# Side-chain changes in a minibinder against a 2TM effector domain protein

## The starting design

The target was a SMODS and SLOG-associating 2TM effector domain-containing protein from Oceanospirillales, possibly represented here by a single domain.

Target sequence: MSDKETPARILVHCMIFRRWQLYWFTLHYLAGITAIVAGGLATAAAAESGPVFITGNAWLWGLLSAFLSGVVTFLSPLQKARDYKQAYYLLDTAIVRYQSHLSSASELLNQYEQAKHIVLFGEAKAAAEMADED

Starting binder sequence: IDRIERMDDILDKERKLFFILFLILNIAANIIAIAAFSAVQSEIKEAKKSGSSSSSVKKAEKAAKRAFKAMIRLTIKQFRILARIMKEDFRL

The predicted pose of the binder on its target:
């Protein structure tokens, strides 16, 4: 018989954090690979290599490559994936402690809030904010 | 608890932003993949016009067909991710 049941909301969010880690990871590599291919098309267009629809649209391939590179640079989707991974690990560890009777429900909820803070603000900023709270 | 609810509202906004960006990225990636596939087909046609009938031309044509099928499968998978986000990840 289970000694304690973890609230369903917390279990769902643990799985959501893992899933969203994979989504951001996928966005990062999809955008990066697409930008590389678009840059290759722009280079081919500059060298006047390939069919007319490629060579005639060099501006389009350059624009798409720059946009995708900008998305990767400014949104930092790889860092977002790392934040979700750390939030997942923190929450998973907190759930195990709660189920093993090593922590209270209050500690579980505190860790749940900290995991969401990591997702929203990053590990370093979340740790600093938690340290400043009384 | 009120802090947790505020965080959930911010996360929901971020998930909506991701959905729009992933949709835009999917459209851009498919346009670029079609352009790249067309470029490969054009190079194969030029090789055939120059009288190159070697097995390397046939291998390139077969590889391009396999890549196109893989692109279609990846597009279907990407739309499944978008549908899952729409159905399951908003407001959960």

All structures and binding changes were computed, and none was measured.

The 92-residue binder met the target with two helices. The N-terminal part of helix 1 lay against target residues Tyr112 to Leu120, amid several salt bridges. Its middle ran along the largely hydrophobic target stretch from Trp20 to Ala38, and its far end reached target Pro51, Phe53 and Trp61. Helix 2 lay beside target Arg19, Trp20, Tyr23 and Leu30. Each design below was made from the running best and compared with it. All changes were in the binder.

## The target-facing side of helix 1

Relative to the starting design, A29L was predicted to bind about the same. Binder Ala29 had only grazed target Thr34, whereas leucine rested against it. Nearby contacts formed, including binder Ala28 with target Leu64, but binder Phe22 lost target Thr26 and binder Ile32 lost target Ala38. Gains and losses may have cancelled, and the change was not kept.

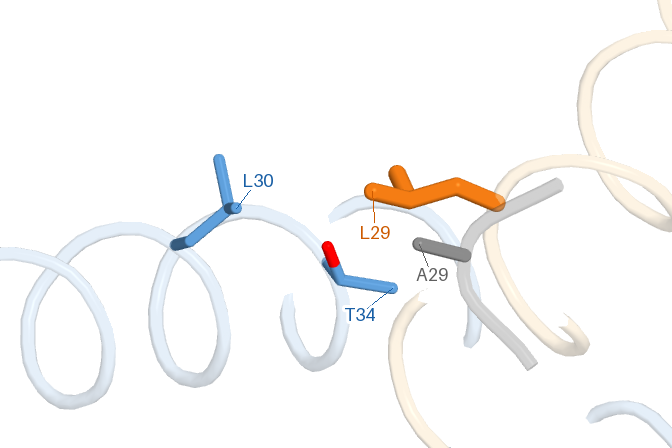
A29L beside target Leu30 and Thr34, with the old side chain in gray, the new one in orange and target residues in blue. Here and below, any dashes link polar atoms that lie close in one sampled model; the text follows the consensus of the predictions, so the two can differ.

M7L/L21V gave a predicted improvement in binding and became the running best. Binder Leu7 kept methionine's contacts with target Lys116, His117 and Leu120 but no longer reached Glu113. Binder Val21 settled against target Leu75, which the original leucine had scarcely met. Both side chains stayed hydrophobic while becoming more compact, which may have improved the fit, but neither change was tested alone.

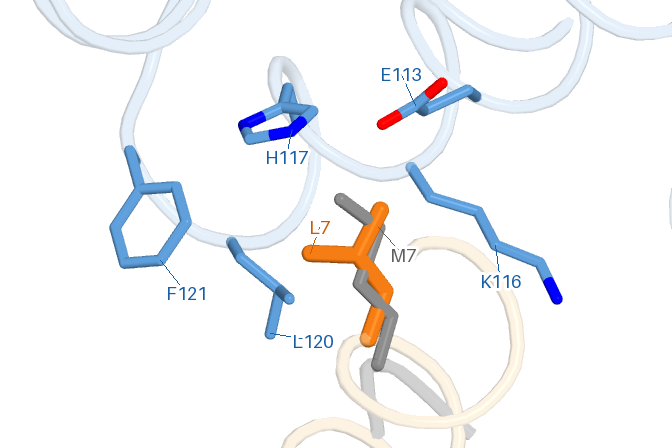
M7L with target Glu113, Lys116, His117, Leu120 and Phe121.

With L11S, predicted affinity fell below that of the running best, and the change was dropped. Binder Leu11 had lain against target Lys116 and Leu120, and the serine variant could not be placed reliably on the target. A small polar side chain probably could not cover the leucine and the hydrocarbon stem of the lysine.

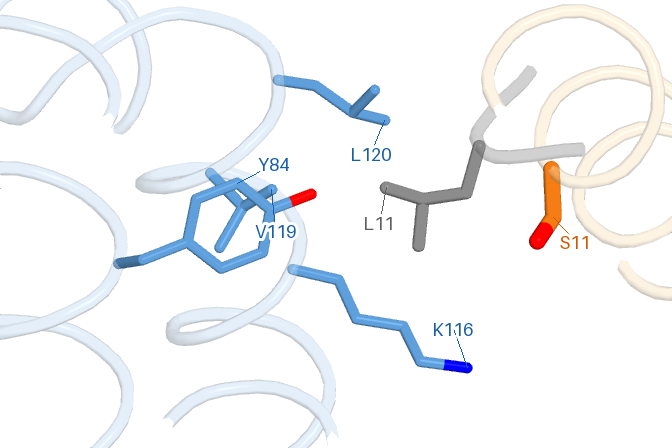
L11S laid onto the earlier design's pose, near target Tyr84, Lys116, Val119 and Leu120.

## Helix 2 and the charged end of helix 1

Here I81Q sharply lowered predicted binding and was not kept. Binder Ile81 had rested on target Tyr23, while the glutamine variant had no dependable modelled position. A polar amide was presumably a poor substitute for branched hydrocarbon against that ring.

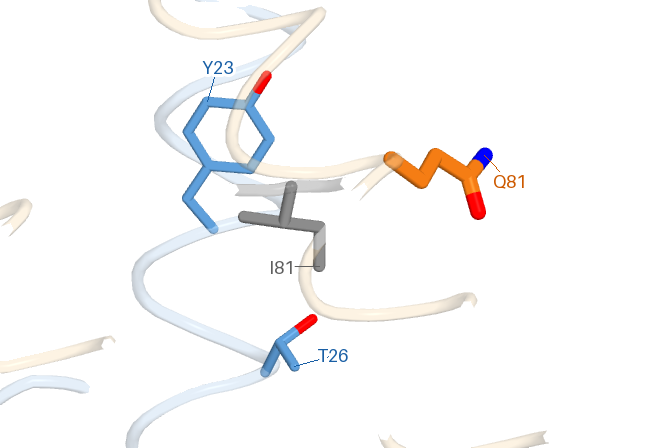
I81Q superimposed on the earlier design's pose, with target Tyr23 and Thr26.

Compared with the running best, E14I was expected to bind far worse and was discarded. Binder Glu14 had formed a salt bridge with target Lys80, which isoleucine cannot do. The variant's placement was uncertain, but the loss of a charge partner for the lysine was a plausible cause.

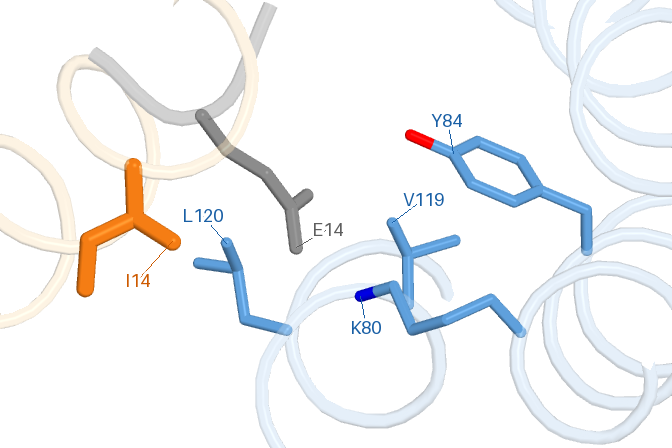
E14I overlaid on the earlier design's pose, near target Lys80, Tyr84, Val119 and Leu120.

I85G emerged as a probably better binder in the calculation and was carried forward. Binder Ile85 had contacted target Trp20 and Tyr23, whereas glycine only brushed Tyr23. However, binder Met86 now met both rings and binder Asp89 reached target Ile16, although binder Phe22 lost target Leu27. Glycine usually destabilizes a helix, but removing the side chain may have let helix 2 settle more favorably against the aromatic pair.

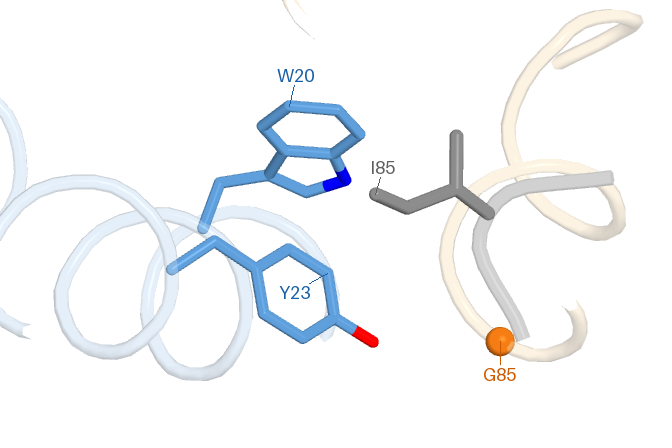
I85G beside target Trp20 and Tyr23.

For E14F, computed affinity was greatly diminished, so glutamate stayed. The salt bridge from binder Glu14 to target Lys80 was again removed, and no trustworthy arrangement of the complex resulted. Since an aliphatic and an aromatic replacement both fared badly, the position appeared to need charge more than hydrophobic bulk.

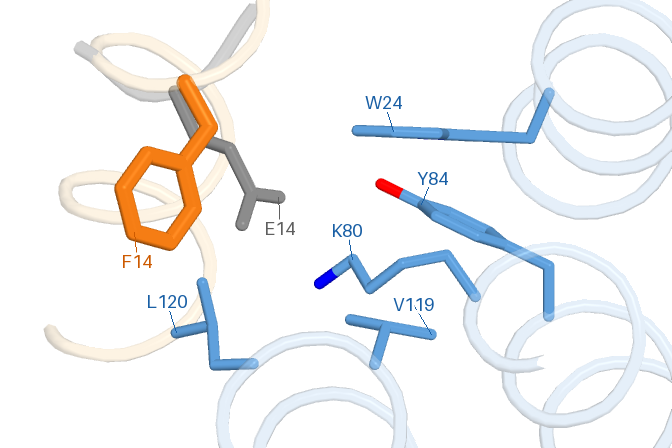
E14F laid onto the earlier design's pose, among target Trp24, Lys80, Tyr84, Val119 and Leu120.

R3Y cut predicted binding steeply and was set aside. In the running best, binder Arg3 formed salt bridges with target Glu113, Glu129 and Glu133 and a hydrogen bond with His117. The tyrosine variant could not be positioned with confidence. Tyrosine can donate a hydrogen bond, but it lacks the positive charge that probably suited this acidic cluster.

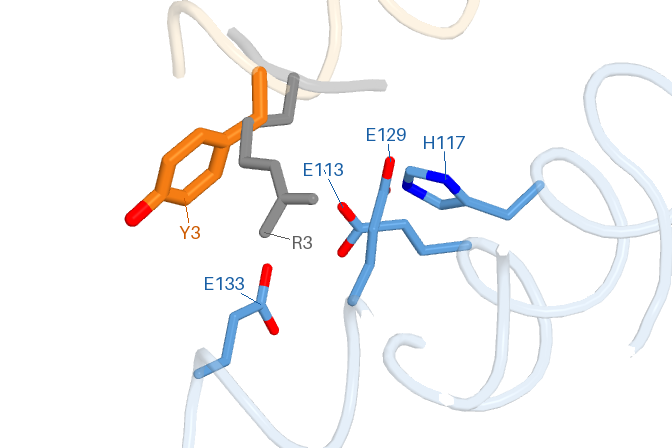
R3Y superimposed on the earlier design's pose, with target Glu113, His117, Glu129 and Glu133.

Against the running best, L7R was predicted to bind much worse, and leucine was retained. Binder Leu7 had sat against target Lys116, His117 and Leu120, and the arginine variant's placement was unresolved. Both methionine and leucine had been accommodated here, suggesting that the site preferred a nonpolar side chain to a positive charge close to the lysine.

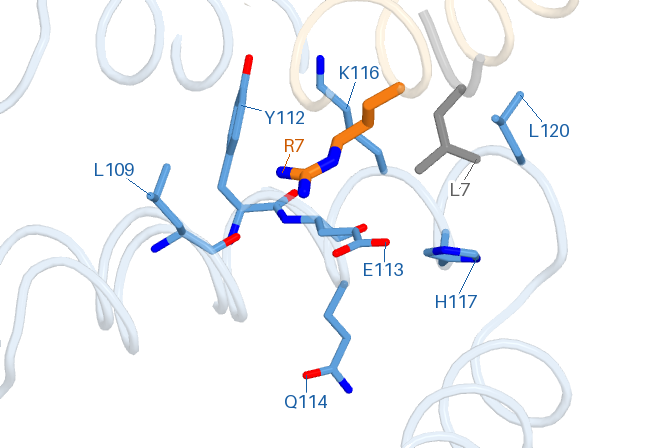
L7R overlaid on the earlier design's pose, with target residues including Glu113, Lys116, His117 and Leu120.

## The middle and far end of helix 1

S38N was computed to be a probably neutral change and was not adopted. Like serine, binder Asn38 lay against target Phe53, and binder Ala39 gained a contact with target Pro51. The site seemed to accept either small polar side chain.

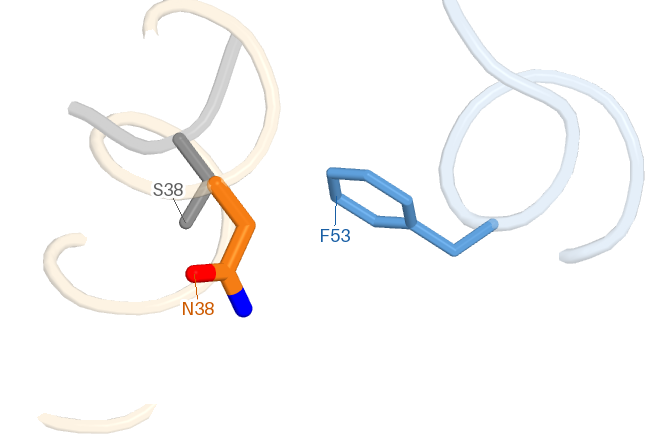
S38N next to target Phe53.

With L25I, predicted affinity improved, giving a new running best. Binder Ile25 preserved leucine's contacts with target Leu27, Leu30, Ala31 and Leu68 and added Val71. Binder Phe22 also regained target Leu27. Because the two residues are isomers, the benefit probably came from shape, with branching nearer the backbone fitting this hydrophobic pocket more closely.

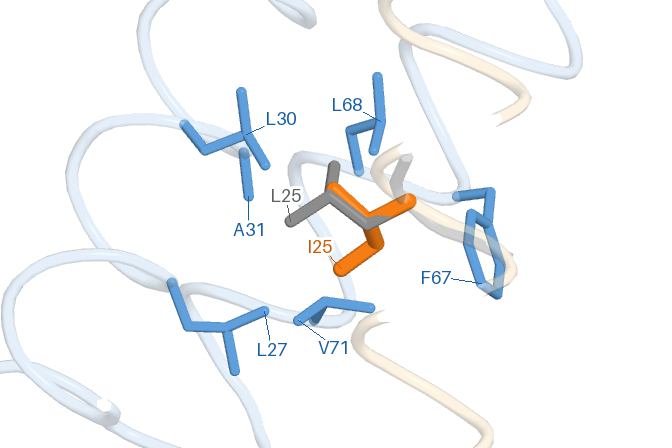
L25I among target Leu27, Leu30, Ala31, Phe67, Leu68 and Val71.

Here F18I/V21L lowered predicted binding by a large margin, and neither change was kept. Binder Phe18 had been surrounded by target Trp20, Tyr23, Trp24 and Leu27, and binder Val21 by this stage touched target Val71. The variant yielded no reliable complex. Losing a ring from the aromatic cluster may have been costly, but its effect could not be separated from the return of leucine at position 21.

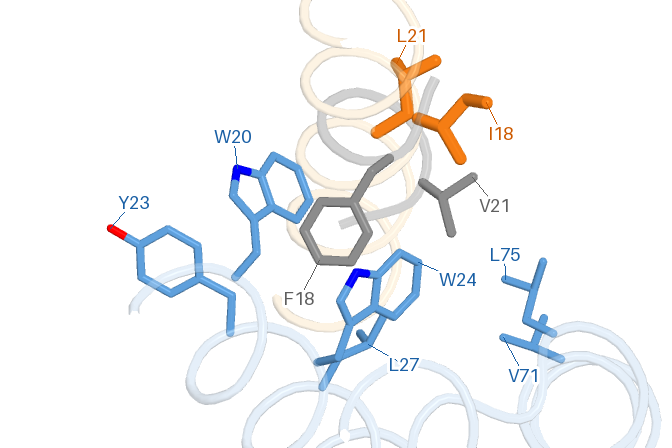
F18I/V21L laid onto the earlier design's pose, with target Trp20, Tyr23, Trp24, Leu27, Val71 and Leu75.

Relative to the running best, S42K was expected to bind worse and was dropped. Binder Ser42 had touched Pro51 in a target loop. Lysine kept that contact, reached target Gly50 and formed a hydrogen bond with its backbone. These added contacts did not explain the decline.

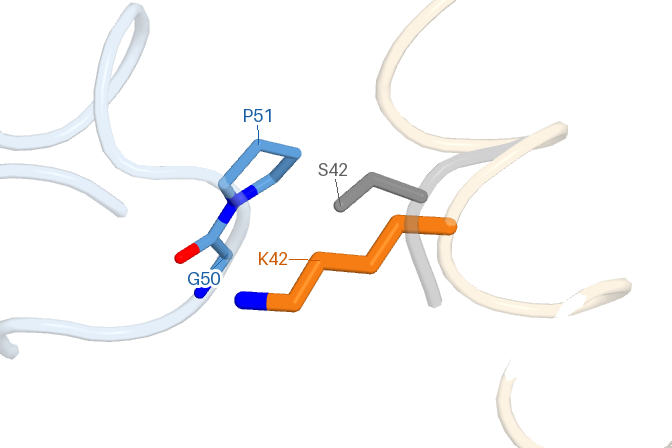
S42K at target Gly50 and Pro51.

A33Y was modelled as a probably better binder and became the running best. Binder Ala33 had made no consistent contact, whereas tyrosine lay against target Thr34 and Val37 and formed a hydrogen bond with Thr34. On helix 2, binder Phe68 gained target Val37 and binder Leu82 gained target Thr26. A ring bearing a hydroxyl probably suited this patch because it could both cover nonpolar surface and pair with the threonine.

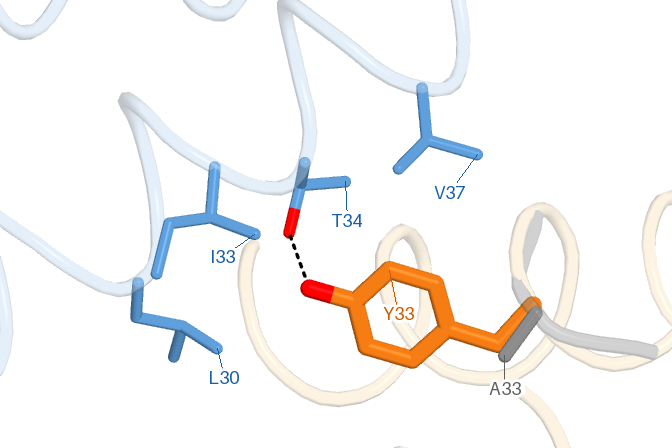
A33Y beside target Leu30, Ile33, Thr34 and Val37.

For I32T, predicted affinity was roughly unchanged, and isoleucine stayed. Binder Thr32 retained target Thr34, Val37 and Ala38 but lost Leu64. Binder Ala29 gained target Leu30 and binder Ile31 gained target Trp61, while binder Ala39 lost target Ile54. Threonine branches as isoleucine does, which may have preserved enough of the fit despite its polarity.

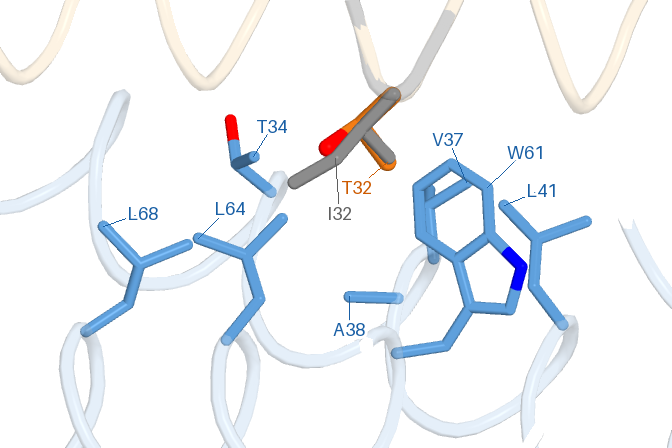
I32T with target residues including Thr34, Val37, Ala38 and Leu64.

## The N-terminal half of helix 1

I10K greatly lowered predicted binding and was not carried forward. Binder Lys10 still contacted target Leu120, as isoleucine had, and binder Glu14 gained target Trp24. The contacts alone did not account for so large a loss, although placing a charge beside hydrophobic surface may have contributed.

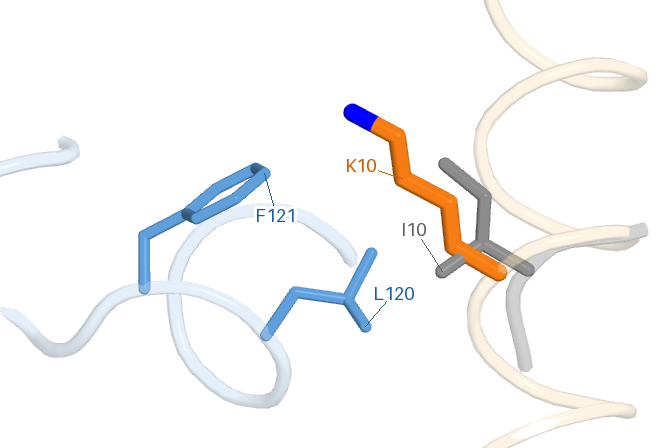
I10K near target Leu120 and Phe121.

Compared with the running best, I4L/F18W was predicted to bind far worse and was discarded. Binder Ile4 had rested on target Tyr112, and binder Phe18 on target Trp20, Tyr23, Trp24 and Leu27. The variant's position could not be established. Tryptophan may have been too large for a site fitted to phenylalanine, but the change at position 4 could also have been responsible.

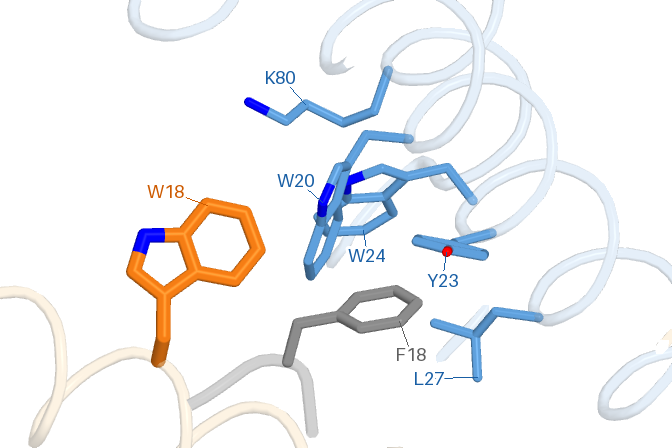
F18W superimposed on the earlier design's pose, with target Trp20, Tyr23, Trp24, Leu27 and Lys80.

## The complete interface

The best design overall carried M7L/L21V/L25I/A33Y/I85G. It was predicted to bind far better than the starting design, and its interface was modelled with confidence.

Final binder sequence: IDRIERLDDILDKERKLFFIVFLIINIAANIIYIAAFSAVQSEIKEAKKSGSSSSSVKKAEKAAKRAFKAMIRLTIKQFRILARGMKEDFRL

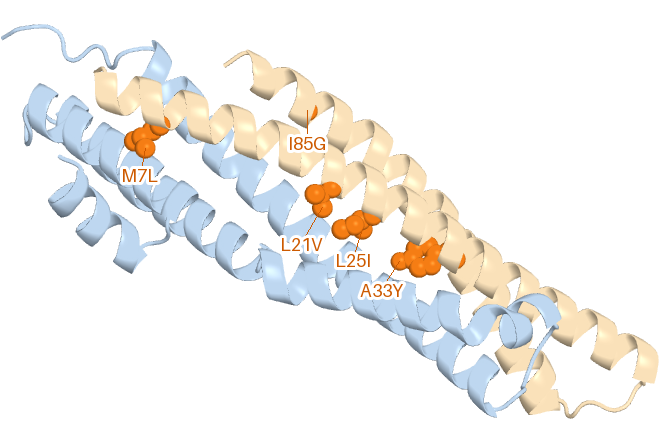
The final complex, with the target in pale blue, the binder in pale orange and side chains that differ from the start as orange spheres.

## What the target favors

The predictions favored a mostly hydrophobic face on helix 1, supported by specific charges. Binder Arg3 belonged opposite target Glu113 and binder Glu14 opposite target Lys80, and the uncharged replacements tried there were strongly disfavored. Salt bridges from binder Asp8 to target Arg9 and Lys116, and from binder Asp89 to target Arg19, persisted but were not tested. Around target Leu120, the predictions favored aliphatic side chains at binder positions 7, 10 and 11, and argued against positive charge at 7 or 10 and serine at 11.

In the middle of the interface, they favored isoleucine at binder position 25 for the pocket between target Leu27 and Val71, and tyrosine at 33 for target Thr34 and Val37. Binder Phe18 appeared best left in the target's aromatic cluster, although it was only ever changed alongside another residue, as were positions 4 and 21. On helix 2, the predictions preferred isoleucine to glutamine at 81, and glycine at 85, with binder Met86 meeting target Trp20 and Tyr23.

Binder positions 29, 32 and 38 tolerated the changes tried without a predicted gain, while lysine at 42 was disfavored despite its hydrogen bond. Overall, the predictions rewarded matching shape and charge to each patch of the target, and added contacts alone were an unreliable guide.